Scientist: A tyrosine on one of the target's strands sits amid the site, with glutamates nearby and arginines on a flanking helix. The protein is a cyanobacterial gamma-glutamylcyclotransferase with an AIG2-like domain, and the binder is a nanobody, numbered sequentially along its chain.

Target: MSIQVFVYGTLKPGEVNYQRYCEGKVIAAQPAIALGQLFNLPIGYPAMIPGNSPVRGFLLTFTEPTLLTVLDQLEDYNPQRIPEDNEYYRQQVTIYDLANQSLGQAWIYLMQPERVQRLGGTLISSGWWNPMKSEL

Starting nanobody: QVQLVESGGGLVQAGGSLRLSCAASGSTFGISPMGWYRQAPGKQRDFLAVIRRKGATNYADSVKGRFTISRDNAKNTAYLQMNSLKVEDTAVYYCAALDMGPGLEIYWGQGTQVTVSS

In silico complex, binder last:
């Protein structure tokens, strides 16, 4: 049974957390699109909220449930807490390939919109997060 | 209230290494991300690296591969291992921590000088 997670930040292939936590444990990583709104946070990593704009990232496929537990820990997601007490929460969403064909459902980590706003998040209209310097 | 104290700065020759420490004390319960920034004379304060409580990291492109951030949650301390130092790394290095509690408070250390000589 495979598990699918859409990643758009530091867990993308080529990013430091992918190398550290995902390399050698995923069976596939393919470019993909999820709908939402993507923000850069001044604290040095991105967040996505619900929305209807294309966000570009990767669909990771793996079979070991321990990797999902590691990702939940990295994202400060605990399903026993209310979502507002987690840094990120996760839900199943439809993921699309680059031709806008459905790839089915995958997990995605989202942040509460109010938290993004309070953290000073800035919209990334391109839908693609690059590691960028934080000014403050 | 949280206090951050940086240590480990100093003078080092180009190509050398330094390890900076940032110890957090006080009401540290809500502290999740801890990070390092630097400010060279006449320039803006630049982001270098961040680490979240459970170990997720990110780095500025200018330091990837040379700098490594880590943390010891039992000591409430973050570390920045700086290798292959260059003269352009000369700056005051600041630790920052974000309290993710209701106030979303950002705390800054007083800074530690790093000087890289050729």
């Amino acid at each position: 049974m495979s598990i699918q997670v859409f990643v758009y930040g530091t867990l993308k292939p080529g990013e430091v957390n992918y190398q550290r936590y995902c390399e050698g444990k995923v069976i596939a990583a393919q470019p993909a699109i999820a709908l939402g709104q993507l923000f850069n946070l001044p604290i040095g990593y991105p967040a996505m909220i619900p929305g209807n704009s294309p966000v570009r990232g990767f669909l990771l496929t793996f079979t070991e449930p321990t990797l999902l537990t590691v990702l939940d820990q990295l994202e400060d997601y605990n399903p026993q807490r209310i979502p507002e007490d987690n840094e990120y929460y996760r839900q199943q969403v439809t993921i699309y390939d680059l031709a806008n064909q459905s790839l089915g459902q995958a997990w995605i980590y989202l942040m509460q919109p109010e938290r993004v706003q309070r953290l000073g998040g800035t919209l990334i209209s391109s839908g693609w997060w690059n590691p960028m310097k934080s000014e403050l | 209230q949280v206090q951050l104290v940086e240590s480990g700065g100093g003078l080092v020759q180009a190509g050398g290494s330094l390890r900076l420490s940032c110890a957090a004390s006080g009401s540290t319960f809500g502290i999740s991300p801890m990070g390092w920034y630097r400010q060279a004379p006449g320039k803006q304060r630049d982001f270098l690296a961040v680490i979240r409580r459970k170990g997720a990291t990110n780095y500025a492109d200018s330091v990837k591969g040379r700098f490594t951030i880590s943390r010891d949650n039992a000591k409430n301390t973050a570390y920045l291992q700086m290798n292959s130092l260059k003269v352009e790394d000369t700056a005051v290095y600041y630790c920052a921590a974000l309290d993710m509690g209701p106030g979303l408070e950002i705390y800054w250390g007083q800074g530690t000088q790093v000087t890289v000589s050729s």

Colleague: That tyrosine is the target's Tyr45, which the nanobody covers with CDR2 while CDR3 reaches the helix bearing Arg115, Arg118 and Leu119. All structures and outcomes here are computed, and none has been confirmed by experiment.

Scientist: The first trial changes the nanobody's arginine 52 to lysine in CDR2 and methionine 100 to arginine in CDR3. What happens?

Colleague: The pair is predicted to impair binding. Arg52 originally lies against the target's Tyr45 and Tyr88 and forms salt bridges with Glu75 and Glu87, while Met100 touches Glu87 and Arg115. The variant has no reliable placement, so its contacts are unknown.

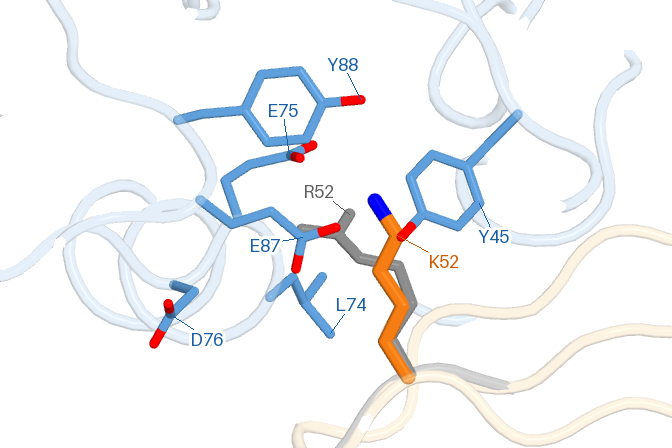
Arginine 52 to lysine, overlaid on the earlier pose near Tyr45, Glu75 and Glu87, with the old side chain gray, the new orange and target residues blue. Only one of the repeated predictions is pictured each time, with dashes for its possible hydrogen bonds; the text counts only contacts that most of the models share.

Scientist: What about proline 33 to isoleucine in CDR1, with arginine 52 to proline and tyrosine 59 to phenylalanine in CDR2?

Colleague: That ranks lower, with an uncertain pose. Pro33 and Tyr59 only graze the target, so I suspect position 52, where proline cannot replace arginine's charge or reach.

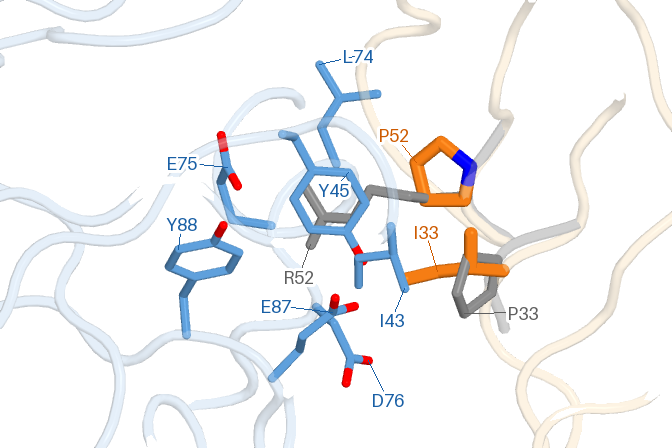
Arginine 52 to proline and proline 33 to isoleucine, overlaid on the earlier pose near Ile43, Tyr45 and Glu87.

Scientist: And serine 32 to phenylalanine in CDR1, with tyrosine 59 to aspartate?

Colleague: Predicted affinity is lower. Ser32 was brushing the target's Glu87, and Tyr59 its Val16 and Pro131. Such light contacts don't explain why the pose becomes doubtful.

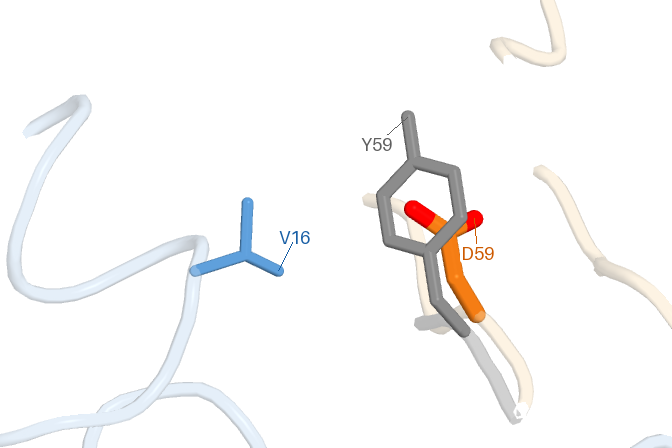
Tyrosine 59 to aspartate beside the target's Val16.

Scientist: Suppose we combine phenylalanine 29 to serine in CDR1 with leucine 98 to phenylalanine and glycine 103 to glutamate in CDR3.

Colleague: This is predicted to boost binding and becomes the current lead. Phe98 keeps leucine's contact with the target's Ile43 but gives up Leu119, and neither Ser29 nor Glu103 steadily touches the target. The backbone at Met100 and Gly101 gains hydrogen bonds to the target's Arg115. CDR3 may sit better, but no single substitution can take the credit.

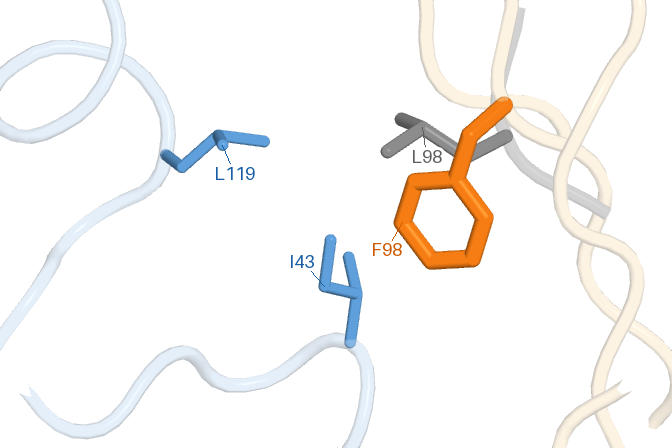
Leucine 98 to phenylalanine near the target's Ile43 and Leu119.

Scientist: On that lead, how do proline 33 to glycine, CDR2's alanine 56 to isoleucine and CDR3's proline 102 to glycine fare?

Colleague: They rank far lower, and no dependable pose emerges. Pro102 had a backbone hydrogen bond to the target's Arg118, and Ala56 skimmed Asn17, Tyr21 and Leu74. Replacing prolines with glycines could loosen the loops, or isoleucine could be too bulky.

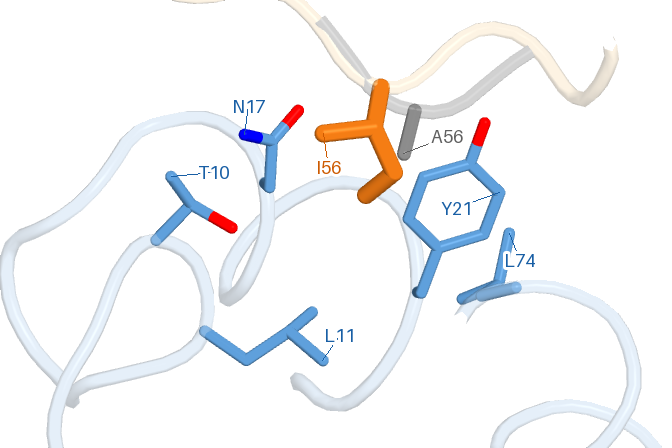
Alanine 56 to isoleucine near the target's Asn17, Tyr21 and Leu74.

Scientist: What of alanine 56 to valine with asparagine 58 to glutamate, also in CDR2?

Colleague: They are expected to hurt badly, leaving the placement unresolved. Asn58 was resting on the target's Thr10 and hydrogen bonding to the Gly44 backbone. Glutamate is longer and lacks the amide's hydrogen bond donor, which may matter here.

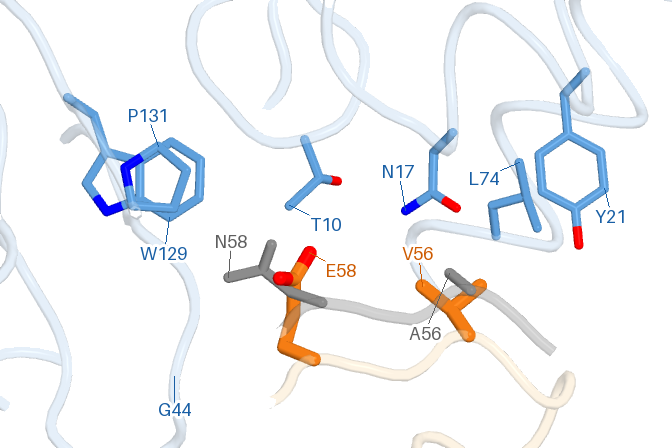
Asparagine 58 to glutamate and alanine 56 to valine near Thr10, Gly44 and Leu74.

Scientist: And alanine 56 to valine paired with leucine 104 to aspartate in CDR3?

Colleague: Predicted affinity is higher, and both substitutions enter the current lead. Val56 settles against the target's Leu74. Leu104 lay against the target's Arg118 and Leu119, whereas Asp104 forms salt bridges with Arg115 and Arg118. Both changes suit their surroundings chemically, though their shares are unknown. Since valine is tolerated here, glutamate was probably the previous trial's problem.

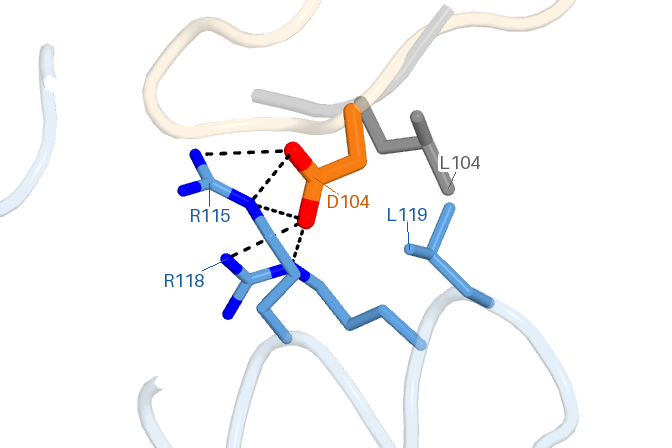
Leucine 104 to aspartate beside the target's Arg115, Arg118 and Leu119.

Scientist: How about arginine 52 to lysine with asparagine 58 to arginine?

Colleague: The predictions put that far lower, without a trustworthy pose. It alters both the salt bridge partner of the target's Glu75 and Glu87 and the residue bonded to its Gly44, so either could be responsible.

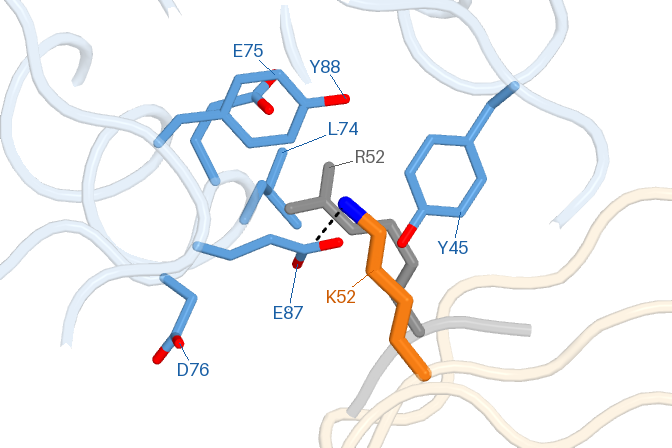
Arginine 52 to lysine among the target's Tyr45, Glu75, Glu87 and Tyr88.

Scientist: Take proline 33 to asparagine, asparagine 58 to arginine and, in CDR3, isoleucine 106 to valine.

Colleague: Together they are predicted to diminish binding sharply. In the current lead, Pro33 rests on the target's Tyr45, Asn58 touches Thr10 and Trp129, and Ile106 makes no lasting contact. The variant cannot be placed reliably.

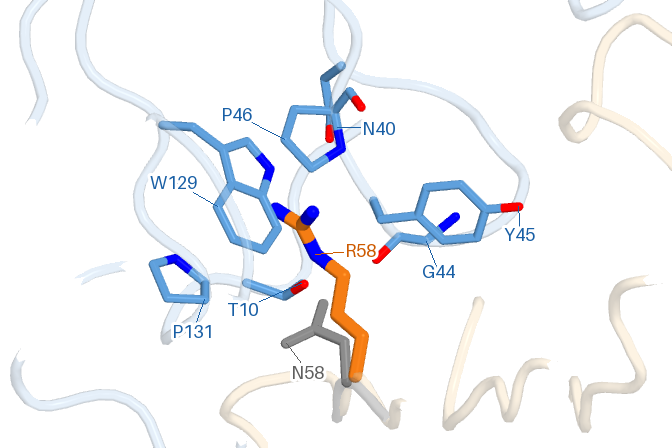
Asparagine 58 to arginine, overlaid on the earlier pose near Thr10, Gly44 and Trp129.

Scientist: What if we make only proline 33 to asparagine and isoleucine 106 to valine?

Colleague: That also ranks far lower, with no settled pose. Proline's ring plausibly suits the aromatic face of the target's Tyr45 better than a polar amide does, though an indirect effect of Val106 remains possible.

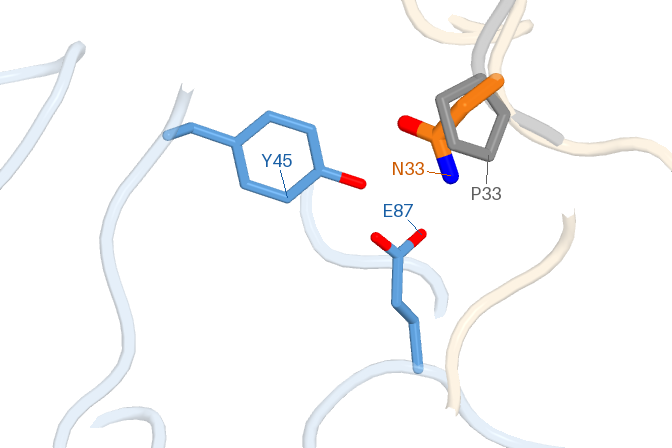
Proline 33 to asparagine, overlaid on the earlier pose near Tyr45 and Glu87.

Scientist: And asparagine 58 to arginine alone?

Colleague: By itself it is expected to hurt greatly, and the pose is again uncertain. The spot between the target's Thr10, Gly44 and Trp129 seems to prefer a short, neutral amide.

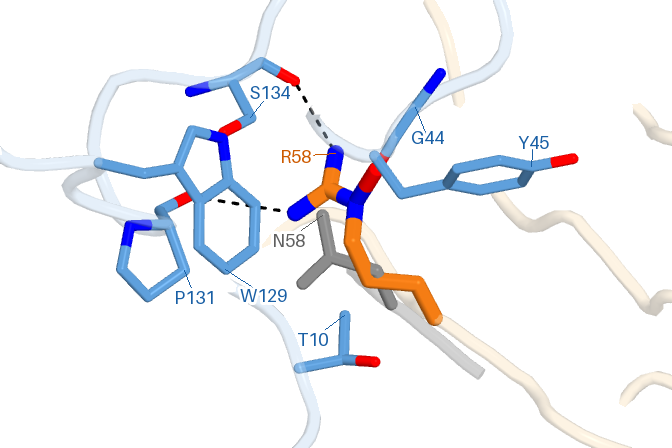
Asparagine 58 to arginine near the target's Thr10, Gly44 and Trp129.

Scientist: What comes of arginine 52 to threonine with aspartate 104 to asparagine?

Colleague: Predicted affinity is much lower, and the placement is unclear. The nanobody loses the positive charge facing the target's Glu75 and Glu87 and the negative charge facing Arg115 and Arg118. Either loss could account for it.

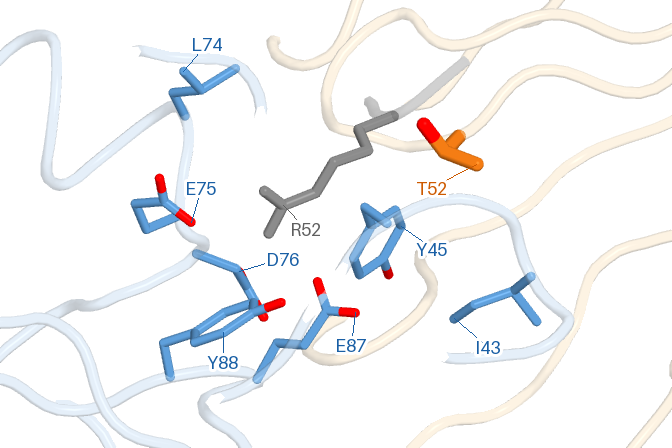
Arginine 52 to threonine near the target's Tyr45, Glu75 and Glu87.

Scientist: Consider serine 32 to glycine with aspartate 104 to glycine.

Colleague: These are predicted to impair binding severely. The complex still takes shape, but Gly32 lacks serine's hydrogen bond to the target's Glu87, and Gly104 merely grazes Arg118, with the salt bridges gone. A new backbone bond from framework Phe47 to the target's Ser134 apparently cannot compensate.

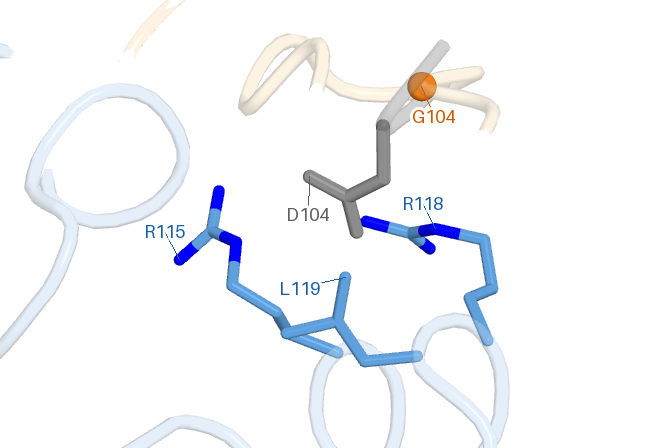
Aspartate 104 to glycine beside the target's Arg115 and Arg118.

Scientist: What about reverting phenylalanine 98 to leucine?

Colleague: It ranks higher and becomes the current lead. The side chain trades the target's Ile43 for Leu119, and the nanobody's Met100 now lies against Arg115 but loses its backbone bond there. Leucine may fit this hydrophobic patch more comfortably. A substitution that arrives in a favorable group need not be favorable itself.

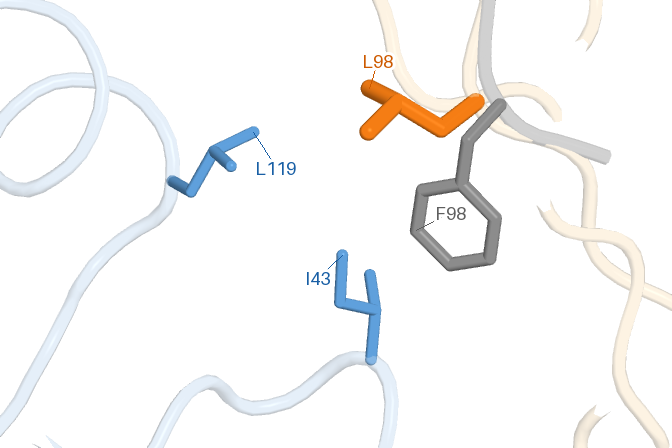
Phenylalanine 98 to leucine near the target's Ile43 and Leu119.

Scientist: From there, what do CDR2's arginine 53 to lysine, asparagine 58 to arginine and leucine 98 to phenylalanine do?

Colleague: They are expected to hurt considerably, and yield no credible pose. Arg53 had no steady contact, while Asn58 was hydrogen bonding to the target's Gly44 and Ser134. Given the earlier trials, Arg58 is the main suspect.

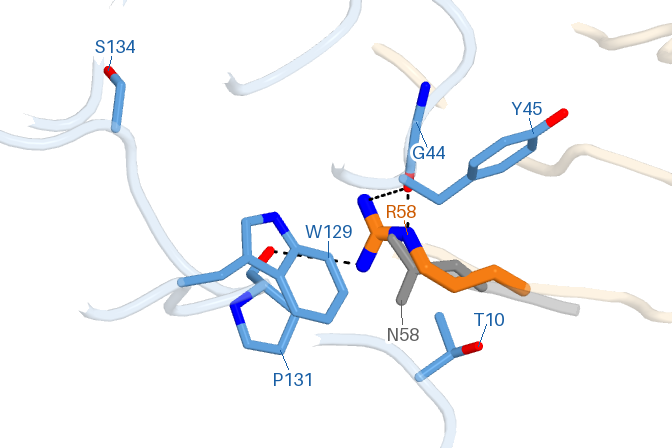
Asparagine 58 to arginine near the target's Gly44, Trp129 and Ser134.

Scientist: And glycine 30 to serine in CDR1, with leucine 98 to phenylalanine?

Colleague: This ranks lower. Position 30 has no stable target contact either way, while Phe98 swaps the target's Leu119 for Ile43 again. That fits a preference for leucine, although serine could contribute.

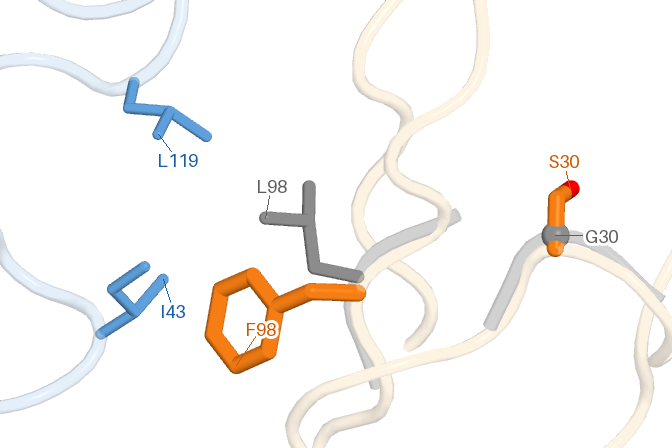
Leucine 98 to phenylalanine and glycine 30 to serine, with the target's Ile43 and Leu119.

Scientist: How does asparagine 58 to arginine do alone on this lead?

Colleague: It is predicted to diminish binding greatly. This time there is a pose: arginine touches the target's Thr10 and Trp129 and hydrogen bonds to the backbone of Gly44, Pro131 and Lys133, though not to Ser134. Those contacts don't explain the drop. Perhaps accommodating a long, charged side chain costs more than they return.

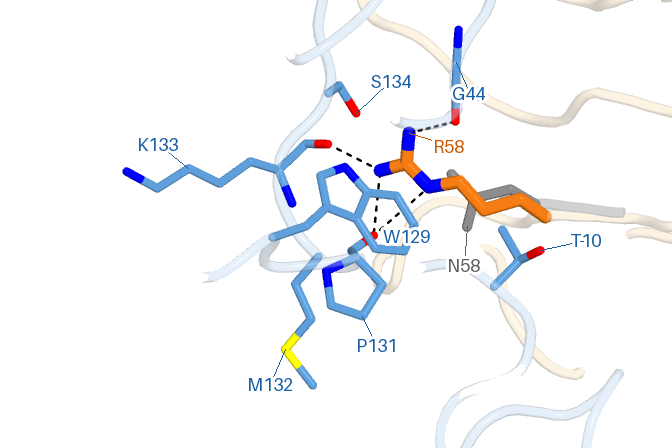
Asparagine 58 to arginine among the target's Gly44, Trp129, Pro131 and Lys133.

Scientist: And arginine 52 to lysine by itself?

Colleague: Predicted affinity is lower. Lysine keeps the target's Tyr45 and the Glu87 salt bridge but loses Tyr88 and Glu75, and the nanobody's Ser32 and Pro33 lose their contacts too. Charge alone seems insufficient: arginine's broad, flat guanidinium can probably span the glutamates while lying against the tyrosines.

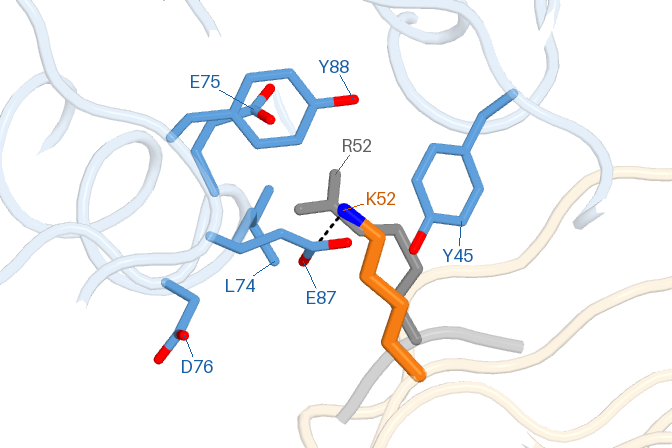
Arginine 52 to lysine among the target's Tyr45, Glu75, Glu87 and Tyr88.

Scientist: Which design comes out best overall?

Colleague: The lead with leucine 98 restored, which carries Ser29, Val56, Glu103 and Asp104. It ranks far higher than the start, though its modelled interface is only moderately confident.

Final nanobody: QVQLVESGGGLVQAGGSLRLSCAASGSTSGISPMGWYRQAPGKQRDFLAVIRRKGVTNYADSVKGRFTISRDNAKNTAYLQMNSLKVEDTAVYYCAALDMGPEDEIYWGQGTQVTVSS

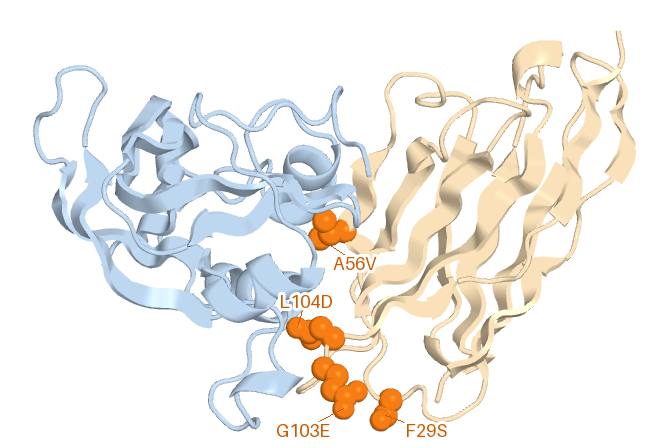
The whole final complex, with the target pale blue, the nanobody pale orange and side chains that differ from the start as orange spheres.

Scientist: So what does this target want from a binder?

Colleague: The predictions favor matching each charged patch: arginine at binder position 52 for the target's Glu75 and Glu87, and aspartate at 104 for its Arg115 and Arg118. They favor asparagine at 58, bonded to the target's Gly44 backbone, and leucine at 98 against its Leu119. The binder's Phe47 and Val50 provide hydrophobic cover around the target's Gly44 and Tyr45.

The evidence is firmest for positions 52, 58 and 98, which have single substitutions behind them. Support for Asp104 comes only from combined changes, as it does for Val56 against the target's Leu74, Pro33 against Tyr45 and Ser32 beside Glu87. The predictions argue against long, charged residues at 58, phenylalanine at 98, removing the charge at 104, and replacing Arg52, even with lysine.